Client: The target is a bacterial putative pterin-4-alpha-carbinolamine dehydratase.

Target sequence: MIELSSKQCTESPGDGSALGQDETEELLSSLEPRWQLGEERKSISFTFTFDNYYQTMAFVNVVAQIAHQQNHHPELLISYRQCNIRYSTHSVGGLSVNDFICAAKINIAQKL

Starting minibinder: SPDEVRVSKPLPHGDGFTILLKPEDFVHFAEDHGIPYTDEIVDRVIAESRKFVENTDFPDNLVESYEILREFVLKKLRQ

This is the structural model for those sequences.
Amino acid sequence: MIELSSKQCTESPGDGSALGQDETEELLSSLEPRWQLGEERKSISFTFTFDNYYQTMAFVNVVAQIAHQQNHHPELLISYRQCNIRYSTHSVGGLSVNDFICAAKINIAQKL
Amino acid sequence: SPDEVRVSKPLPHGDGFTILLKPEDFVHFAEDHGIPYTDEIVDRVIAESRKFVENTDFPDNLVESYEILREFVLKKLRQ
Repeated sequence: MIELSSKQCTESPGDGSALGQDETEELLSSLEPRWQLGEERKSISFTFTFDNYYQTMAFVNVVAQIAHQQNHHPELLISYRQCNIRYSTHSVGGLSVNDFICAAKINIAQKL
Repeated sequence: SPDEVRVSKPLPHGDGFTILLKPEDFVHFAEDHGIPYTDEIVDRVIAESRKFVENTDFPDNLVESYEILREFVLKKLRQ
């Protein structure tokens, strides 16, 4: 498996179609096990829990920087000490490699 | 839900955010800042926060929006 976190997101991932089941399962198996596949294979999500507000906001800023650098943005749901991150690719109506690339980059950054 | 405070900002390209505070989050705000609270206080601050959100045009930036809401919540908990 090629290291996902070292890749860069592209504007037109794949052939413009959402990933199929086999591709999705292969890519998901290369991520941290707690990444969850959404219904109909249309998204992936992960909930990060922190000790306090400040750690939560610092993490949000890391996610924002990665999203900006890759020009690929998640939906964020923020509470006091939790951040739920959901990736999907609107242009393909489901998942693309970009979703998995960004998920891998976020996991690497959080391990700092 | 009348027990939740929600700020949702849909943004271009599906990159929106939601801030969702539940009653336990208000308790955490109070405890982390050493502010005494009761269930009645928390319920009042939730209701006040819902009205604040309804009447506020939050920025498209998550951190800025959260800071605005957090400052309001803390101010009301201290009353």

Consultant: All structures and binding outcomes here are predictions, with no measured affinities behind them.

Client: What happens with L21K and D32S in the binder?

Consultant: L21 rests against target S79, and D32 hydrogen-bonds to target Y80. The mutant is predicted to bind far worse. No reliable pose emerges, so losing that bond is only a possible cause. The start remains the template, meaning the best design so far.

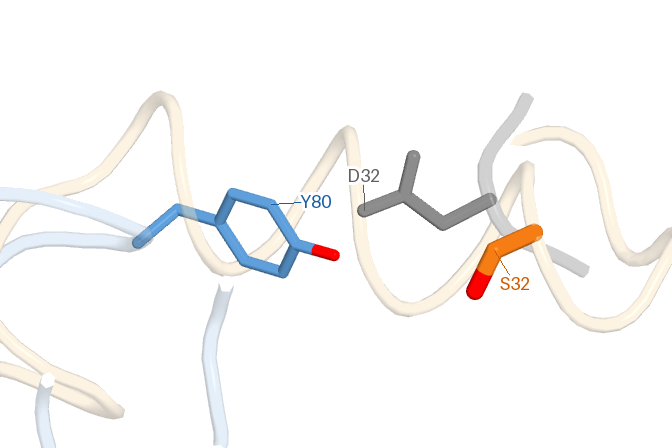
D32S overlaid on the template's pose near target Y80, with the old side chain gray, the new orange and the target blue. Only one of the repeated predictions is pictured each time, with dashes for its possible hydrogen bonds; a bond that most other predictions lack is treated as absent in the text.

Client: And D15E, T18S and R70S?

Consultant: D15 touches target H73, T18 pairs its backbone with target L76 and I78, and R70 contacts target Y53 and hydrogen-bonds to Y54. The calculation disfavors this mutant. E15 and S18 preserve their contacts, but S70 loses touch and binder E67 loses its bond to Y53, suggesting the cost lies there.

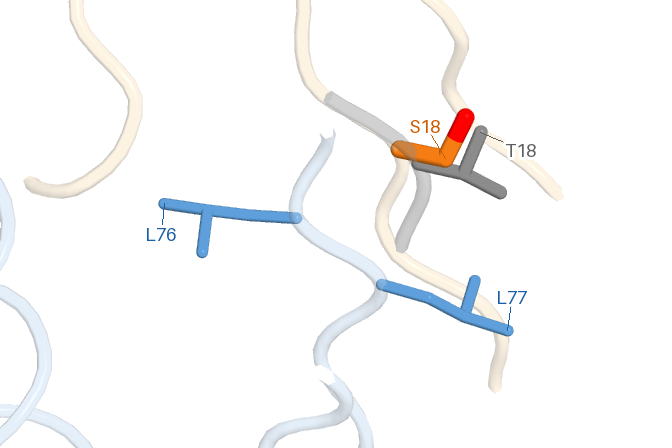
T18S beside target L76 and L77.

Client: What about F17M, I19V and D32K?

Consultant: F17 lies against target L76, I19 grazes target I78, and D32 bonds to target Y80. Predicted binding is far worse, with no dependable pose. Reversing the charge near target R81 could hurt, but that change is not isolated.

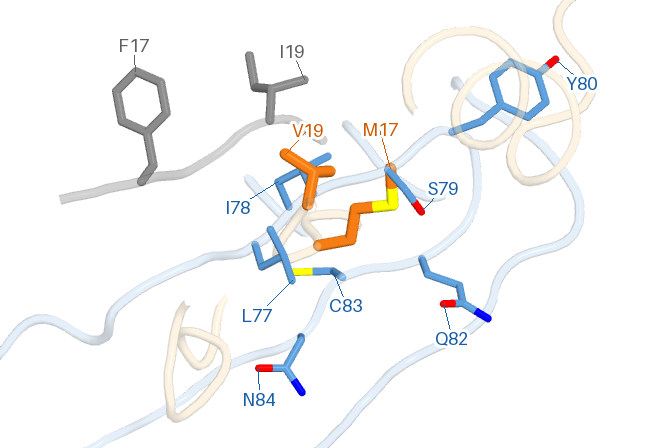
F17M and I19V overlaid on the template's pose, near target L77, I78, S79 and Y80.

Client: How do H28W, F29M and R70K fare?

Consultant: H28 touches target Y80 and hydrogen-bonds to R81, F29 also touches Y80, and R70 contacts target Y53 and Y54. This mutant is predicted to bind better and becomes the template. The new residues keep the packing while dropping the bonds to R81 and Y54. Binder D32 gains a salt bridge to R81, and binder D25 and Y66 bond to Y80's backbone. Together, the mutations may seat this target loop better.

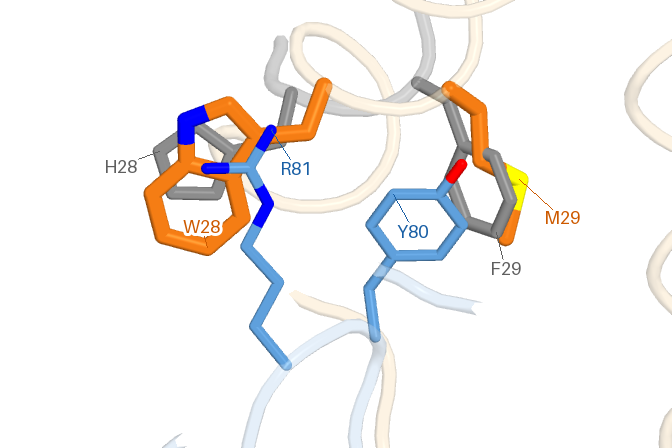
H28W and F29M beside target Y80 and R81.

Client: What do F17M and Y66W do?

Consultant: F17 now only brushes target L76. Y66, on the third helix, contacts target Y53, M57 and I78 and bonds to the backbone of S79 and Y80. The pair is predicted to destabilize the complex. M17 packs against L76, but W66 loses I78 and the backbone bonds, and binder L62 leaves target V60. The larger ring may fit poorly.

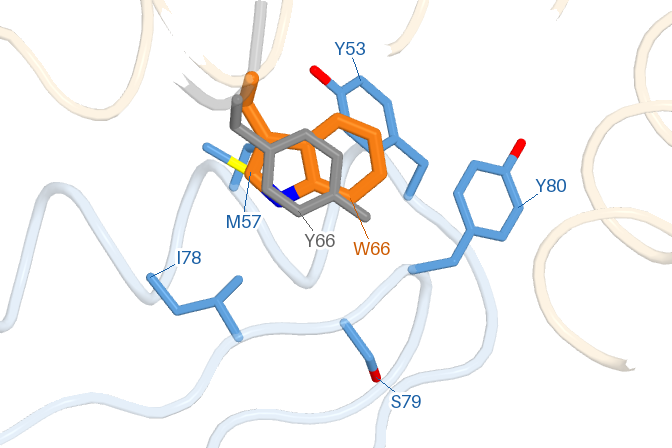
Y66W among target Y53, M57, I78, S79 and Y80.

Client: And G14V with G16N?

Consultant: Both sit on the second strand, where G14 skims target H73 through E75 and G16 pairs with target L76's backbone. The mutant is predicted to bind worse. N16 keeps that pairing and adds packing against E75, while V14 only grazes H73. The contacts give no clear reason, though glycine's flexibility may matter.

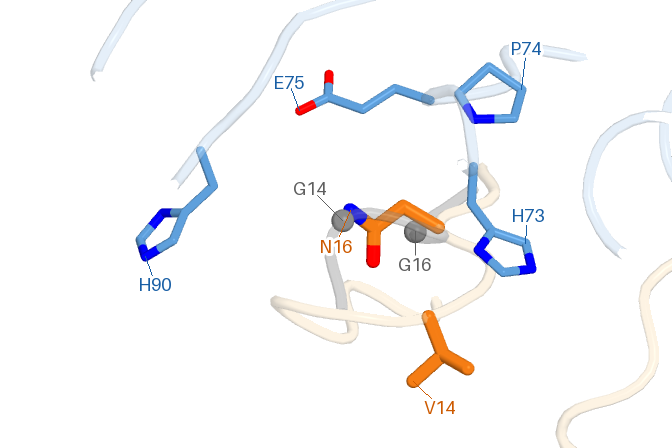
G14V and G16N near target H73, P74, E75 and H90.

Client: What about G16S, L20E and D25E?

Consultant: G16 and L20 pair with the target backbone at L76 and I78, and D25 bonds to it at Y80. The calculation strongly disfavors this combination. Strand pairing survives, but the longer E25 bonds to target S79 instead. That shift may contribute, as may losing the glycine.

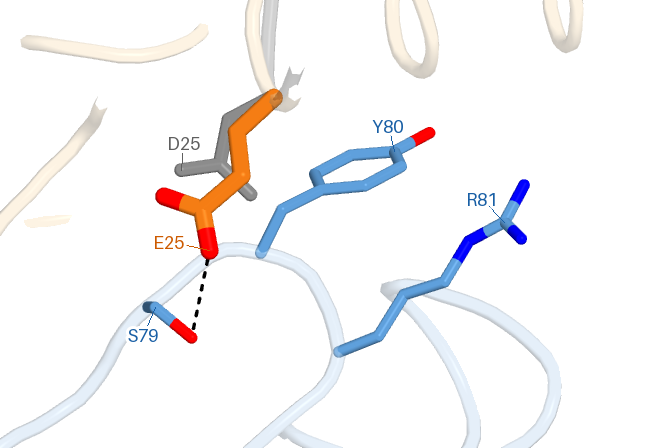
D25E beside target S79, Y80 and R81.

Client: And T18I, D25E and W28H?

Consultant: T18 pairs with the target strand and touches its L77, D25 bonds to target Y80, and W28 lies against Y80 and R81. This mutant is predicted to bind far worse. I18 and H28 retain their contacts, but E25 again lacks the bond to Y80's backbone, hinting that aspartate's shorter reach suits this spot.

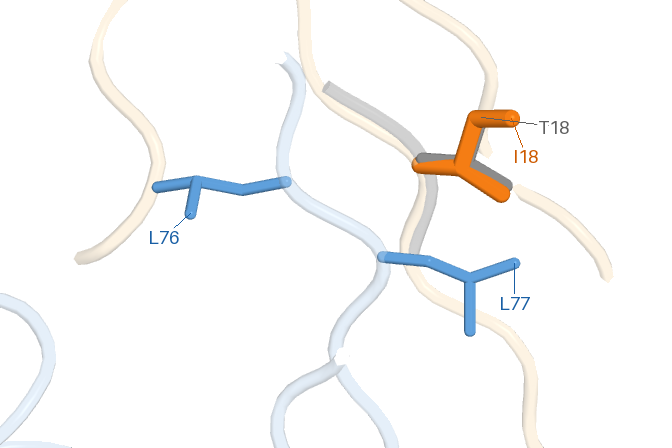
T18I beside target L76 and L77.

Client: What does G16V do alone?

Consultant: G16 makes backbone hydrogen bonding with target L76. Valine is predicted to destabilize the complex. The pairing disappears, leaving only glancing contact with target P74 through L76. A branched side chain probably keeps the strands from closing together.

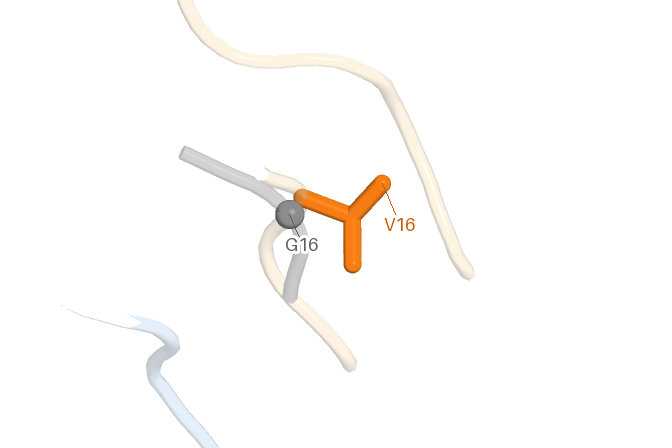
G16V, with no target residue near enough to draw.

Client: And L20E alone?

Consultant: L20 pairs with target I78's backbone. Predicted binding is about the same, and the template stays. E20 keeps the pairing, which needs no particular side chain. Binder D25 loses its bond to target Y80, so that loss alone probably cannot explain the D25E mutants.

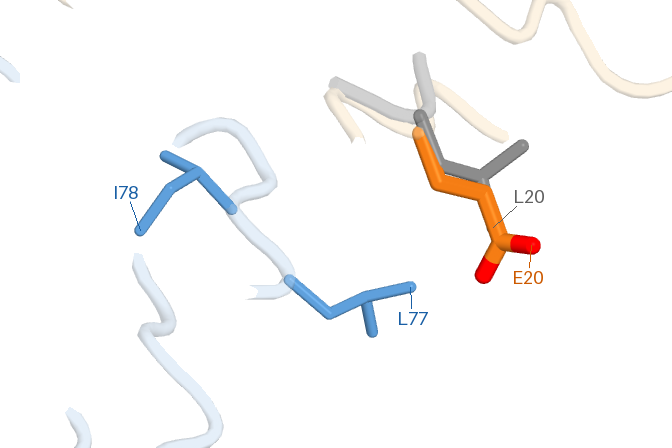
L20E beside target L77 and I78.

Client: How about D15T, F17R and K70E?

Consultant: D15 contacts target H73, F17 brushes target L76, and K70 rests on target Y53. The mutant is strongly disfavored by the calculation. All three new residues make only marginal contact. Lost packing on H73 and Y53 may contribute, as may the altered charges.

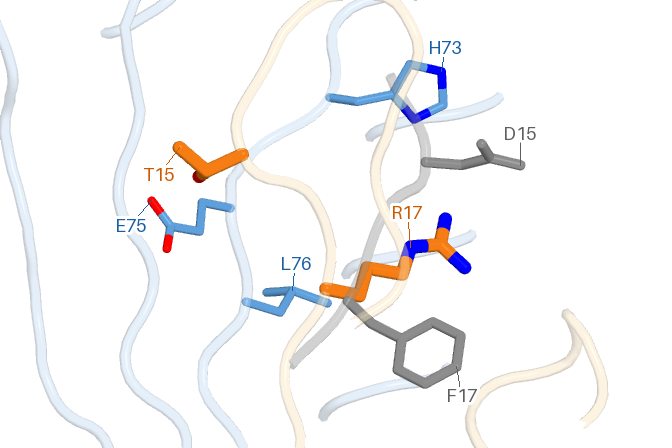
D15T and F17R near target H73, E75 and L76, with the template overlaid on the mutant's pose.

Client: What happens with Y66F?

Consultant: Y66 sits among target Y53, M57 and I78, bonding to the backbone of S79 and Y80. The mutant is predicted to bind far better and becomes the template. F66 gives up those bonds, keeps the packing and adds Y80, which binder K70 now touches too. Burying a hydroxyl means stripping away its water, and a plain ring probably fits this largely nonpolar site at less cost.

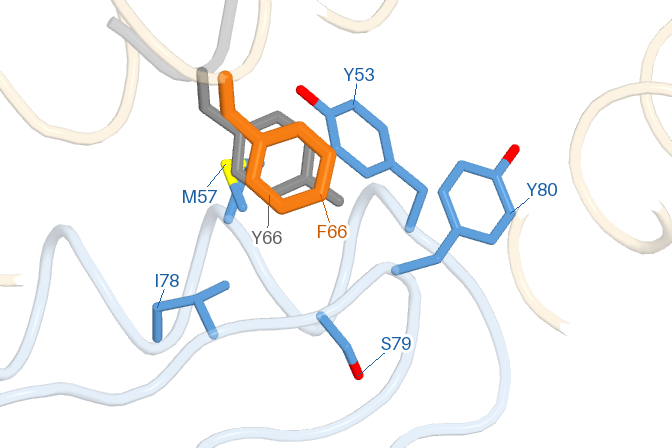
Y66F among target Y53, M57, I78, S79 and Y80.

Client: And M29F with F66W?

Consultant: M29 touches target Y80, and F66 occupies the site just described. Together the mutations are predicted to destabilize the complex greatly. Both positions keep their partners, but binder L62, E67 and K70 lose packing on target L76, Y53 and Y80, respectively. Extra bulk may push these neighbors away.

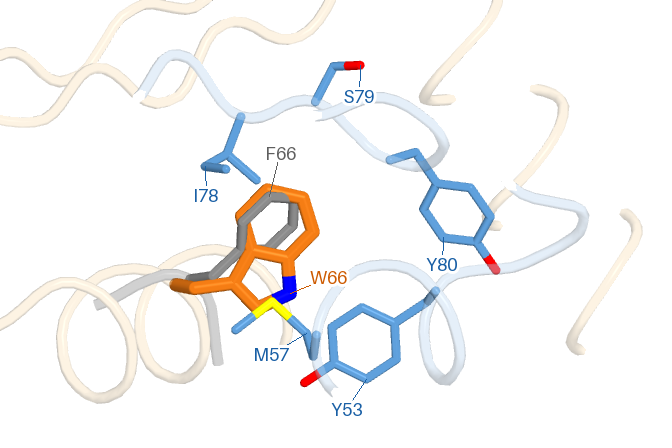
F66W among target Y53, M57, I78, S79 and Y80.

Client: What about F17W, D32I and F66I?

Consultant: F17 grazes target L76, D32 bonds to target Y80 and R81, and F66 packs between target helix and loop. Predicted binding is far worse. Without a trustworthy pose, I can only suspect the loss of D32's polar bonds and F66's flat ring.

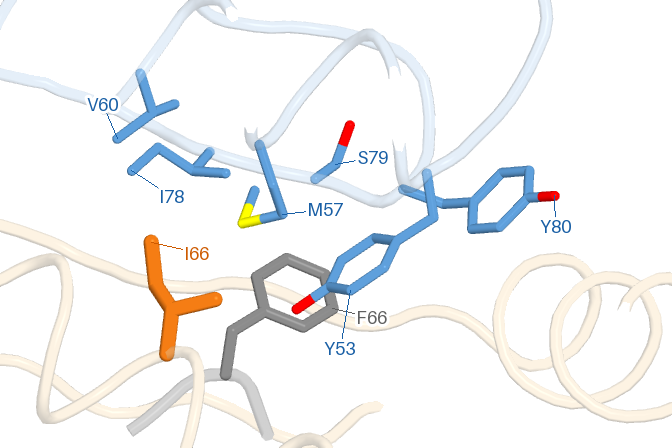
F66I with target Y53, M57, V60, I78, S79 and Y80.

Client: How does W28Y fare?

Consultant: W28, on the first helix, lies against target Y80 and R81. The calculation has no real preference, so the template keeps tryptophan. Y28 touches the same residues, suggesting either ring offers enough surface.

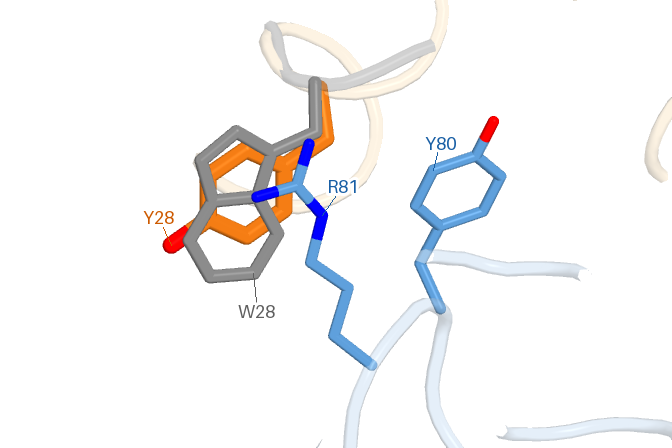
W28Y beside target Y80 and R81.

Client: And L21S with M29L?

Consultant: L21 now just skims target S79 and Y80, while M29 packs against Y80. This mutant is predicted to bind far worse, and no convincing pose emerges. Serine might weaken the binder's own packing, or branched leucine might fit less well than flexible methionine; the contacts cannot tell us.

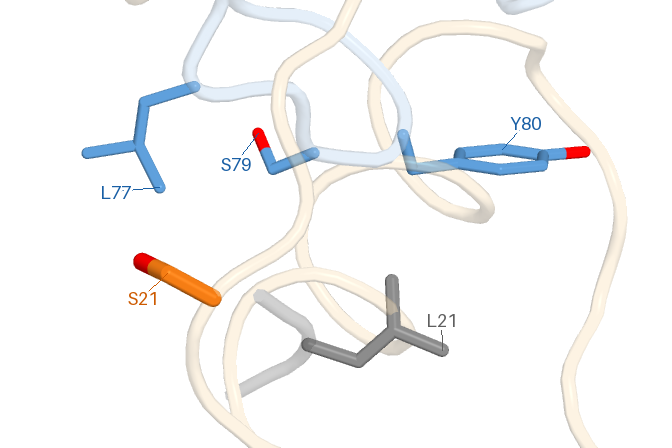
L21S overlaid on the template's pose, near target L77, S79 and Y80.

Client: What do L21F, D32T and L62V do?

Consultant: L21 skims target S79 and Y80, D32 bonds to target Y80 and R81, and L62 contacts target V60, L76 and I78. The calculation heavily disfavors the mutant. F21 gains packing, but T32 loses both bonds and V62 reaches only I78. Either loss could outweigh that gain.

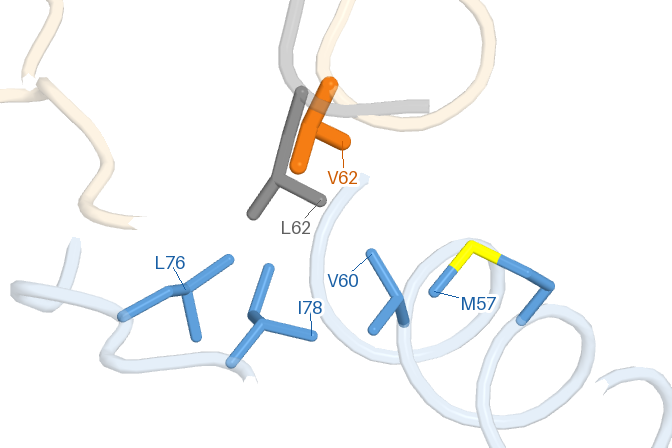
L62V near target M57, V60, L76 and I78.

Client: And P10K with D15G?

Consultant: P10, on the first strand, has no lasting target contact, and D15 touches target H73. The pair is predicted to stabilize the complex and joins the template. K10 makes no steady contact either, and G15 only brushes target H73 through E75, but binder G16 gains a backbone bond to target P74. Glycine may let the strand pairing extend, though removing proline could also help.

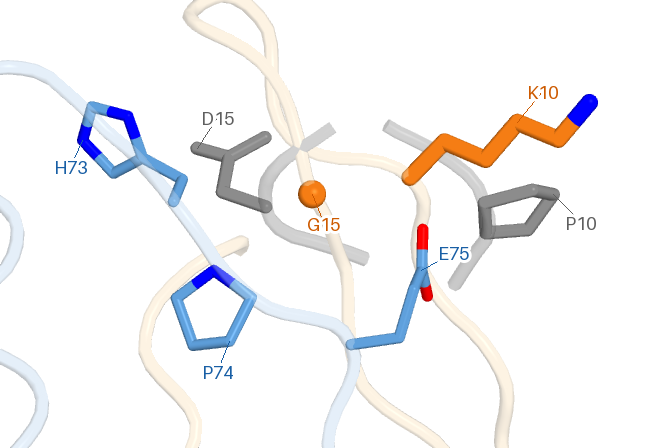
D15G and P10K, with target H73, P74 and E75.

Client: What about L20M?

Consultant: L20 touches target L77 and pairs with I78. Predicted binding is essentially unchanged, so leucine stays. M20 keeps both contacts, although binder I19 slips off I78. Again, the backbone seems to matter most here.

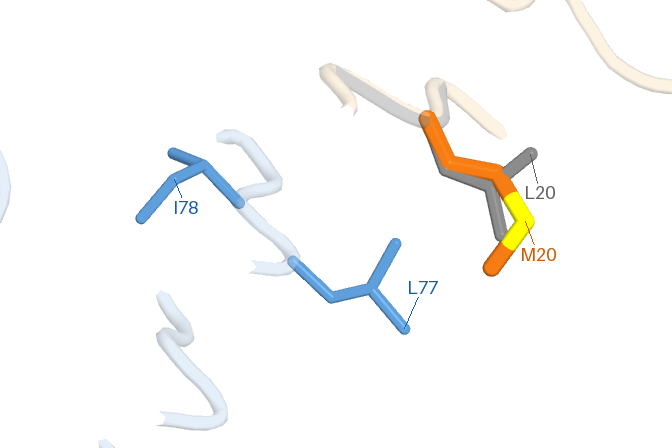
L20M beside target L77 and I78.

Client: Which design comes out best, and what does this target want?

Consultant: The best carries P10K, D15G, H28W, F29M, Y66F and R70K, and is predicted to bind far better than the start, with a confidently modelled interface.

Final sequence: SPDEVRVSKKLPHGGGFTILLKPEDFVWMAEDHGIPYTDEIVDRVIAESRKFVENTDFPDNLVESFEILKEFVLKKLRQ

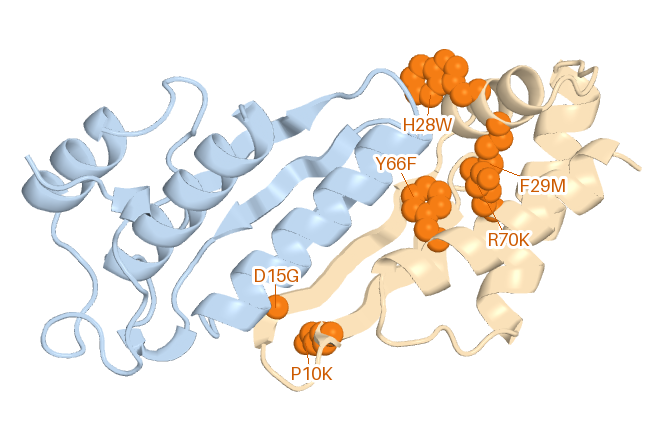
The final complex, with the target pale blue, the binder pale orange and side chains differing from the start as orange spheres.

Consultant: The predictions favor a binder strand whose G16, T18 and L20 pair with the target backbone at P74, L76 and I78. Position 16 does best as glycine, whereas 20 tolerates glutamate or methionine. Glycine at 15 is favored, at least alongside K10.

Around target Y80 and R81, they favor tryptophan or tyrosine at binder position 28, methionine at 29, and aspartates at 25 and 32, though the evidence for those last three comes from combined mutations.

Against target Y53, M57, V60 and I78, they favor nonpolar packing from binder L62, V63 and F66, with E67 and K70 beside the target's Y53. Phenylalanine over tyrosine at 66 is the clearest single predicted gain. They argue against that hydroxyl and against valine at 16. Less directly, they also discourage tryptophan or isoleucine at 66, a shorter residue at 62, serine or glutamate at 70, and replacing L21 or D32.